Mutational analysis of a minibinder against quinol monooxygenase YgiN

The target was the bacterial quinol monooxygenase YgiN.

Target sequence: MSKFVVIAEFAVVPEHKQEFLDVCVYDHERSTADEPGCRQFDVIVSDEAPDAVILYEVYDDKAAFDAHLKTPHFEVFMEAVKKFGVTTTVVRTLARHHP

Starting binder sequence: SEKKEKKIIKDLVKYLKEQAEENGLDDSDAYLFFIAFVIYTNVKKKVKEEDDDEDEVDEKVEEYLKNNPDEILDMLKKLSKKQ

Predicted starting complex, target first:
């Protein structure tokens, strides 16, 4: 079965970027530690778009991603999006063809 | 206005469930809640940029959403399409 991939992009003002990154790292740490179905969670920054933060996430399947959305660390992440005025610019759900 | 925020998001989820069903989109309840949250926070940011009265922001967000149902549907379709 193909792994379930999520690519999420956010725009955050410079004043809040580090605080938002810290929450993204927290989300990574809890997802990796507490979710058996989370296989990868990368927090990525862009030189071309310095206000952009990109999350690359790999789950066993869609059900594992749905479970992630119900976690307390995802709630913390959502509160940060609201608190720091983060715009969600892209969300893509994809199938990993290889490996 | 945590109570107002919860009402707005609840109403969005209800609308999104109706629209997902009408458009044959197979999104889970958890994902539809996430879409509702994305819409709410993006619109709230836009409203705040136009108005610095914090006490009326959620009232203006609710009004915006009521007046722009096509924008909500466009976001649902964009965020629900498999790539």

All structures and outcomes were computed, and none was measured experimentally.

1. The first trial introduced Glu5Gln, Asn42Gln and Leu79Tyr into the starting binder, the initial reference. Glu5 (helix 1) had formed a salt bridge with target Lys82, Asn42 (helix 2) had hydrogen-bonded to the backbone of target Thr88, and Leu79 (helix 4) had touched target Val91. Binding was expected to decrease sharply relative to the reference. The binder adopted a different pose, with Gln5 disengaged, Gln42 only grazing the surface and Tyr79 hydrogen-bonded to target Asp66. Loss of the original polar anchors may have contributed.

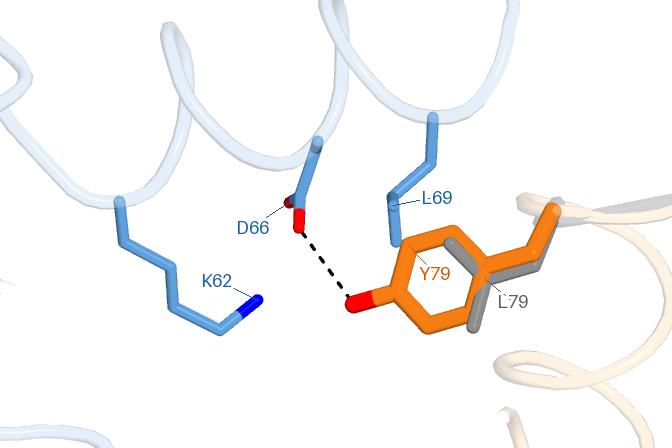
Leu79Tyr near target Lys62, Asp66 and Leu69, with the old binder superposed on the new pose (old side chain gray, new orange, target residues blue). Only one of the repeated predictions is pictured each time, with dashes for its possible hydrogen bonds; the text follows the consensus of the predictions, so the two can differ.

2. Glu5Tyr, Ala30Glu and Leu79Trp replaced residues that had contacted target Lys82, Lys70 and Val91, respectively. In this variant, the predicted interaction was greatly weakened. The pose shifted, and both aromatic residues kept the old partners, but the salt bridge was lost. Glu30, in helix 2, lay near target Asp66, suggesting charge repulsion as one cause.

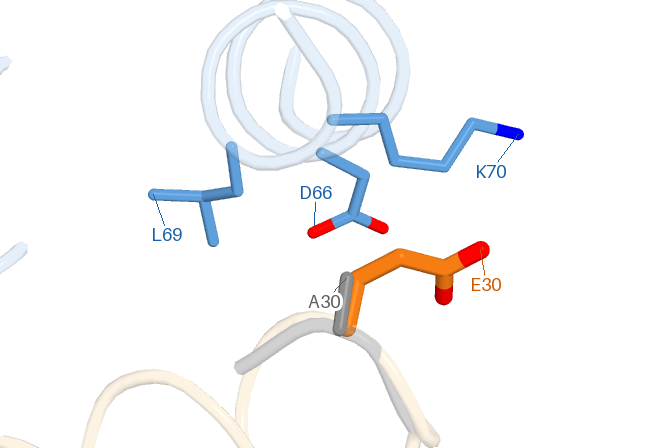
Ala30Glu beside target Asp66, Leu69 and Lys70.

3. Asp27Asn altered a loop residue that had brushed target Lys62, while Phe34Tyr and Lys45Arg altered helix 2. Phe34 had rested on target Leu69, Phe74 and Val91, and Lys45 on target Gly85. For this combination, modelled binding became worse. In a different pose, Tyr34 also reached target Phe10 and Met78, and Arg45 hydrogen-bonded to target Thr93. A hydroxyl may have suited the hydrophobic patch poorly, although its effect was not isolated.

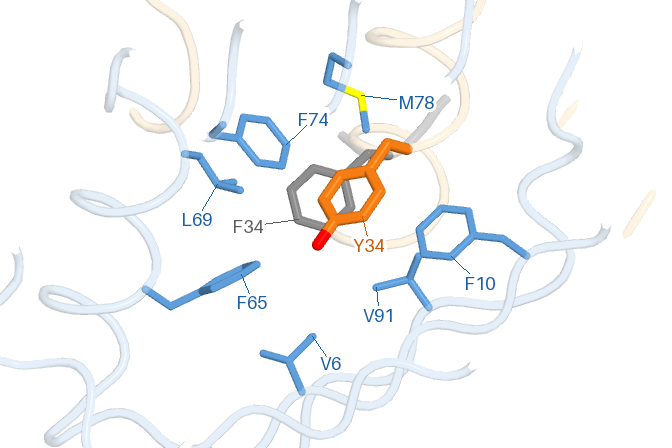
Phe34Tyr among target Phe10, Leu69, Phe74, Met78 and Val91, with the old binder superposed on the new pose.

4. Glu5Ser, Tyr40Ile and Lys45Thr replaced the salt-bridge partner of target Lys82, a helix 2 tyrosine that skimmed the same residue, and the lysine lying against target Gly85. Binding was expected to stay about level with the reference, which was retained. Ser5 and Ile40 made no stable contacts, and Thr45 only grazed target Thr89. The original contacts, including the salt bridge, therefore appeared dispensable.

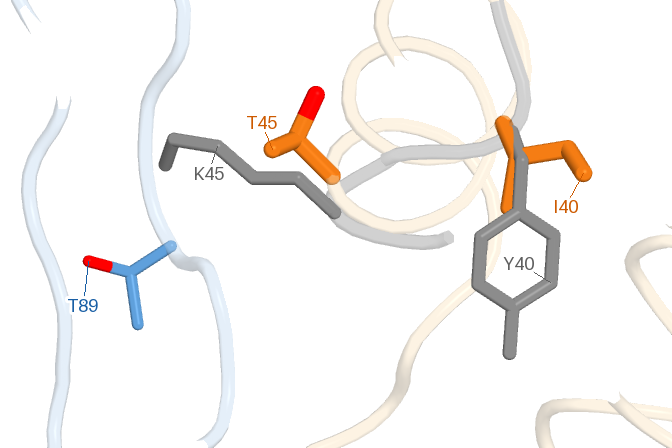
Lys45Thr and Tyr40Ile with target Thr89, the old binder superposed on the new pose.

5. Tyr40Trp enlarged the binder residue that had lightly touched target Lys82. In this variant, the computed interaction was weakened. Trp40 settled against that lysine, but binder Glu5, Phe33 and Phe37 lost their packing against target Lys82, Met78 and Val81, respectively. Despite gains elsewhere, the larger ring probably disturbed its neighbours.

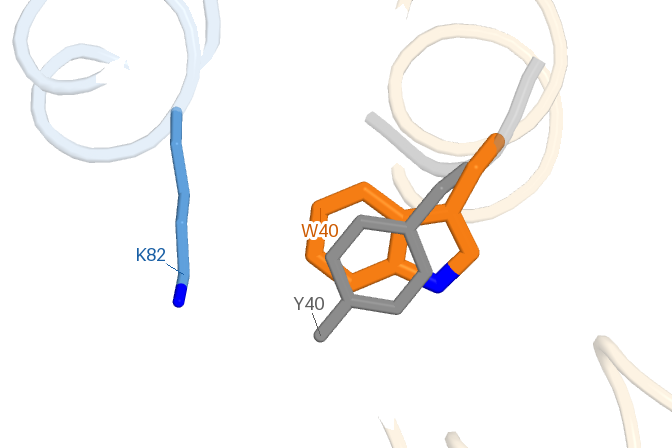
Tyr40Trp beside target Lys82.

6. Phe37Met replaced a helix 2 ring that had covered target Met78 and Val81. With this mutation, predicted binding became far worse. Met37 retained only target Met78, with which binder Phe33 lost contact. A flexible chain, although hydrophobic, apparently could not replace the broad, rigid ring against this target helix.

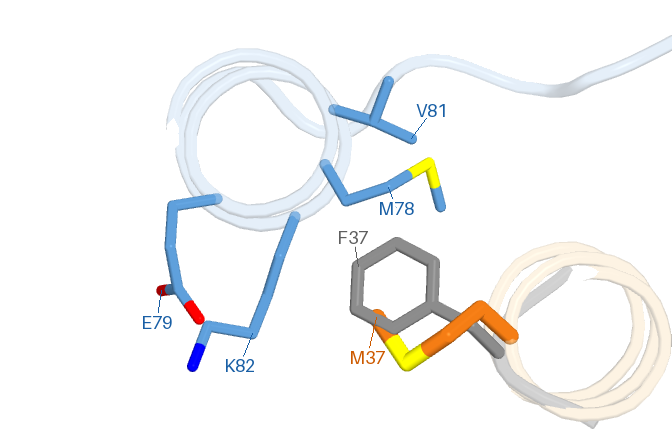
Phe37Met with target Met78, Glu79, Val81 and Lys82.

7. Phe37Leu exchanged the same ring, the partner of target Met78 and Val81, for a branched side chain. Binding was expected to fall far below that of the reference. Leu37 touched target Phe74 and Met78 but missed Val81, and binder Tyr31 lost target Phe65. Shape and reach thus seemed to matter beyond hydrophobicity alone.

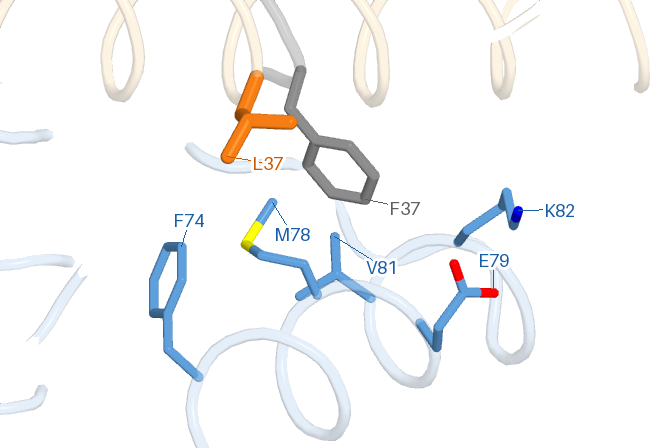
Phe37Leu with target Phe74, Met78 and Val81.

8. Asn42His replaced the binder amide that had hydrogen-bonded to the backbone of target Thr88. The predicted interaction was greatly weakened. No reliable pose emerged, so contacts could not be assigned to His42. The short amide plausibly met the target strand with a geometry that larger side chains could not reproduce, consistent with Gln42 in trial 1.

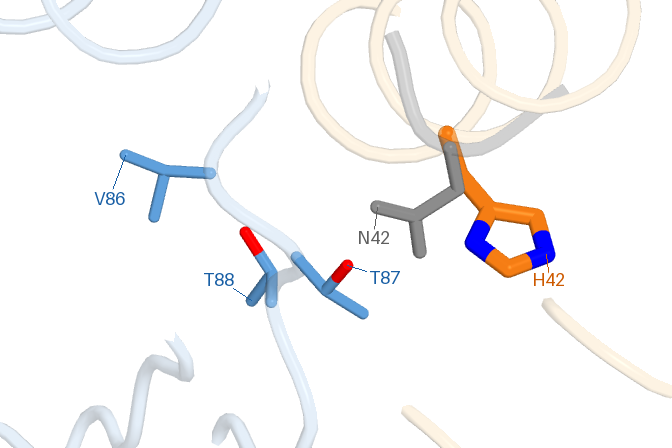
Asn42His with target Val86, Thr87 and Thr88.

9. Phe34Trp enlarged the binder ring that had rested on target Leu69, Phe74 and Val91. Here, modelled binding improved, and the variant became the reference. Trp34 kept those partners and added target Phe65 and Thr93, while binder Lys45 and Lys78 gained hydrogen bonds to the backbones of target Gly85 and Val91. The indole probably filled the hydrophobic space between the target's helices and strand more completely.

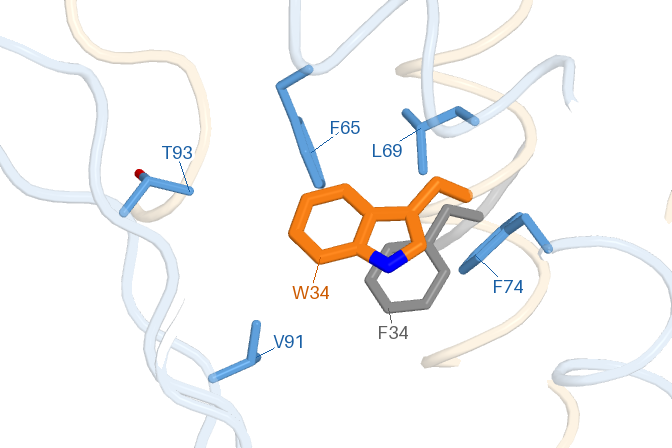
Phe34Trp among target Phe65, Leu69, Phe74, Val91 and Thr93.

10. Ala30Pro, Tyr31Phe and Leu79Ile were added to the Trp34 reference. In helix 2, Ala30 had touched target Lys70, and Tyr31 target Lys62, Phe65 and Leu69; Leu79 had met target Val91. Binding was expected to increase, and all three mutations were carried into the new reference. These contacts persisted, and the Ile79 backbone hydrogen-bonded to target Thr93, although binder Lys78 lost its bond. Proline may have steadied the start of the helix, and phenylalanine may have suited the largely nonpolar surface, but no mutation could be credited individually.

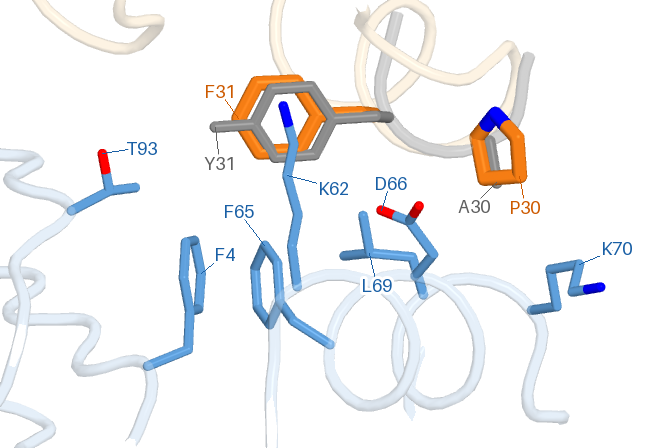
Tyr31Phe and Ala30Pro with target Lys62, Phe65, Leu69 and Lys70.

11. Phe37Val shortened the binder residue that now spanned target Met78, Val81 and Lys82. In this variant, the computed interaction was weakened. Val37 reached only Met78, while binder Phe33 lost target Met78 and binder Trp34 lost target Thr93. The ring again seemed to support packing beyond its own position.

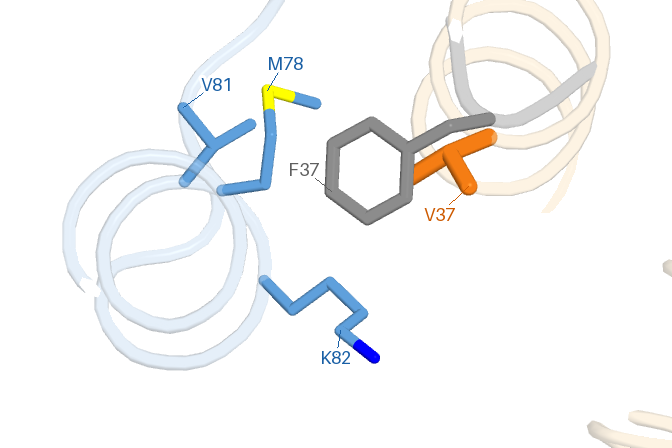
Phe37Val with target Met78, Val81 and Lys82.

12. Glu50Lys reversed the charge of a binder helix 2 residue that had no stable target contact. Predicted binding stayed roughly where it was, and the reference was kept. Lys50 was equally unengaged, which probably explained the tolerance.

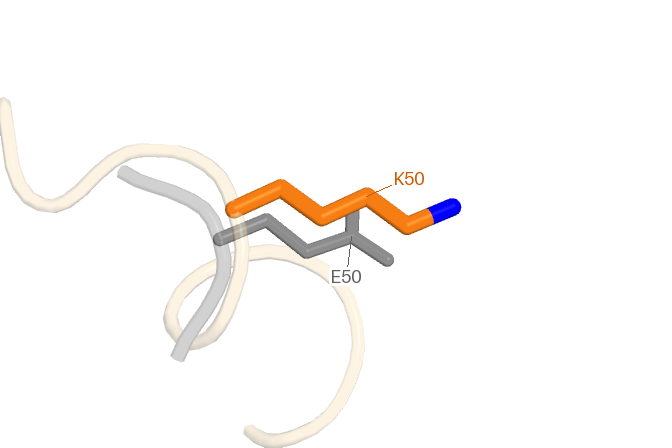
Glu50Lys, with no target residue near enough to be drawn.

13. Phe33Tyr added a hydroxyl to a helix 2 ring that had leaned on target Met78. Binding was expected to remain about level with the reference, and the mutation was not adopted. Tyr33 kept the same contact, suggesting that the ring supplied the packing and the hydroxyl was simply accommodated.

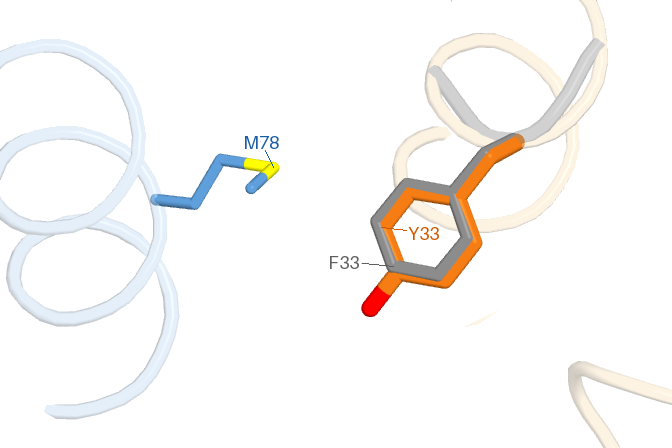
Phe33Tyr beside target Met78.

14. Phe31Lys placed a charge where the binder's ring had met target Lys62, Phe65 and Leu69. The modelled interaction was severely weakened. The variant could not be placed confidently, leaving its contacts unknown. In the earlier pose, lysine would presumably have sacrificed aromatic packing and brought a like charge toward target Lys62.

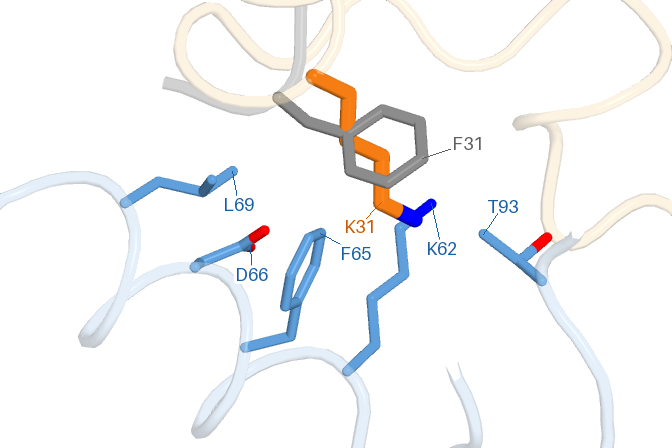
Phe31Lys superposed on the earlier pose, near target Lys62, Phe65, Asp66 and Leu69.

15. Lys45Ser truncated the binder side chain lying against target Gly85. In this case, predicted binding was essentially unchanged, and the reference stood. Ser45 only brushed target Gly85, Val86 and Thr87. As in trial 4, a long, charged side chain seemed unnecessary here.

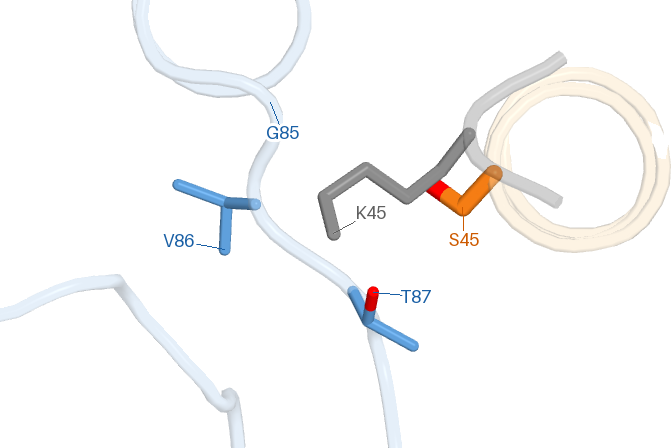
Lys45Ser with target Gly85, Val86 and Thr87.

16. Phe37Tyr, Asn42Asp and Lys45Arg were combined in helix 2. Phe37 had covered target Met78, Val81 and Lys82, Asn42 had bonded to target Thr88, and Lys45 had touched target Gly85. Binding was expected to decrease steeply relative to the reference. Tyr37 kept only target Met78, Asp42 made no stable contact, and Arg45 lay against target Thr87. Aspartate lacks the amide's hydrogen-bond donor, which may have broken the backbone link, although reduced packing at position 37 could also have contributed.

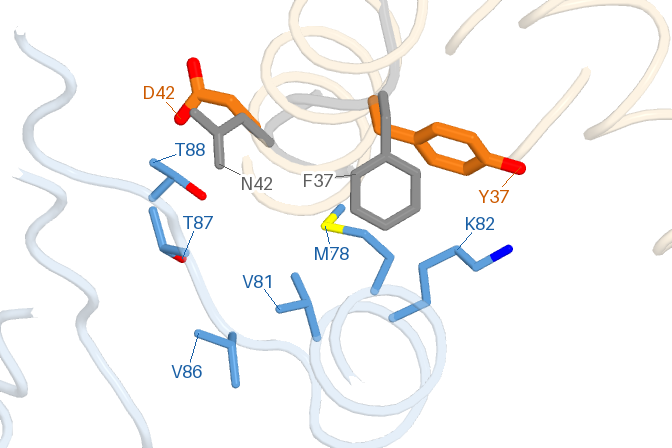
Phe37Tyr and Asn42Asp with target Met78, Val81, Lys82 and Thr88.

17. Glu5Met, Phe31Leu and Phe37Tyr were introduced together. Glu5 had paired with target Lys82, Phe31 had touched target Lys62, Phe65 and Leu69, and Phe37 had spanned target Met78, Val81 and Lys82. The predicted interaction was weakened. Met5 touched target Lys82 without a salt bridge, and Leu31 retained only target Leu69. Tyr37 hydrogen-bonded to the backbone of target Met78 but lost Val81. Poorer packing at positions 31 and 37 probably outweighed the new bond.

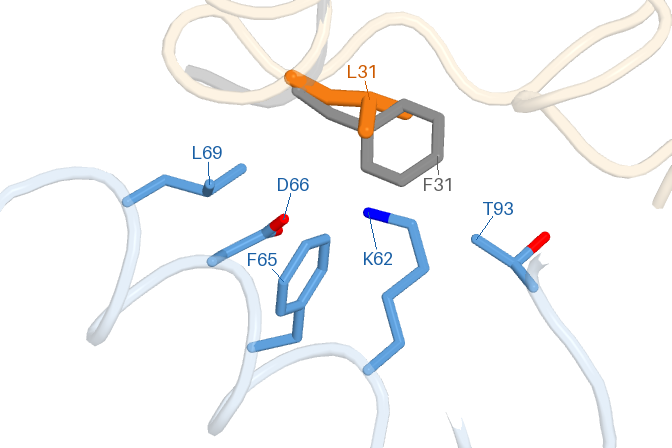
Phe31Leu with target Lys62, Phe65 and Leu69.

18. Phe31Tyr, Trp34Phe and Ile79Leu restored three starting residues while retaining Pro30. Both rings had shared target Phe65 and Leu69, and Trp34 and Ile79 had both contacted target Val91 and Thr93. With these reversions, computed binding became worse. Tyr31 lost target Lys62, Phe34 lost target Phe65 and Thr93, and Leu79 lacked the backbone hydrogen bond. Pro30 alone therefore seemed insufficient to account for the earlier gains.

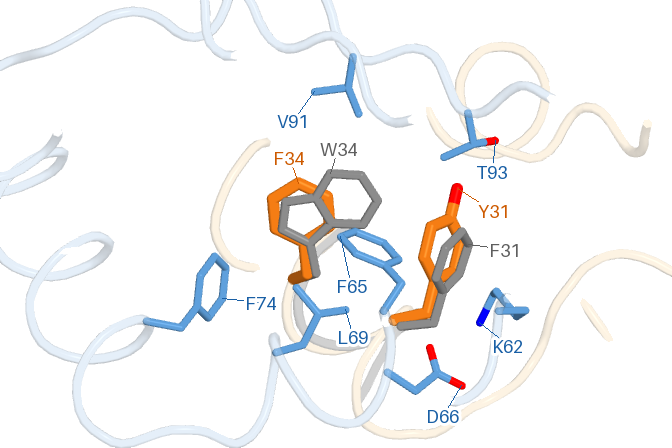
Trp34Phe and Phe31Tyr with target Lys62, Phe65, Leu69, Phe74, Val91 and Thr93.

The best design overall came from trial 10 and carried Ala30Pro, Tyr31Phe, Phe34Trp and Leu79Ile. It was predicted to bind far better than the starting binder, through a confidently modelled interface.

Final binder sequence: SEKKEKKIIKDLVKYLKEQAEENGLDDSDPFLFWIAFVIYTNVKKKVKEEDDDEDEVDEKVEEYLKNNPDEILDMLKKISKKQ

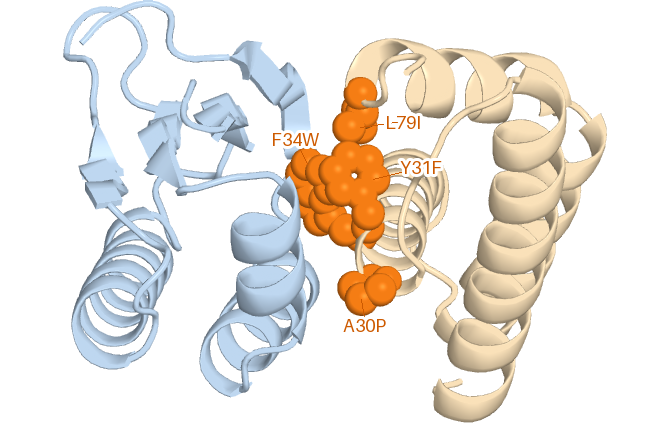
The final complex, with the target pale blue, the binder pale orange and the side chains that differ from the start as orange spheres.

Taken together, the predictions favored an aromatic face on binder helix 2, anchored by a short amide. Phe31 covered target Lys62, Phe65 and Leu69, and Trp34 bridged target Phe65, Leu69 and Phe74 to the strand bearing Val91 and Thr93. Phe37 lay across target Met78, Val81 and Lys82, while Asn42 hydrogen-bonded to the backbone of target Thr88. Of the retained mutations, only Phe34Trp showed a predicted benefit in isolation; Pro30, Phe31 and Ile79 were favored as a group.

The predictions tolerated tyrosine at binder position 33, serine at 45 and lysine at 50, as well as smaller residues introduced jointly at 5, 40 and 45. They disfavored nonaromatic replacements at 37, lysine at 31, histidine at 42 and tryptophan at 40. Evidence from combined mutations argued, less firmly, against tyrosine at 34 or 37, leucine at 31, glutamine or aspartate at 42, and an acidic residue at 30 beside target Asp66.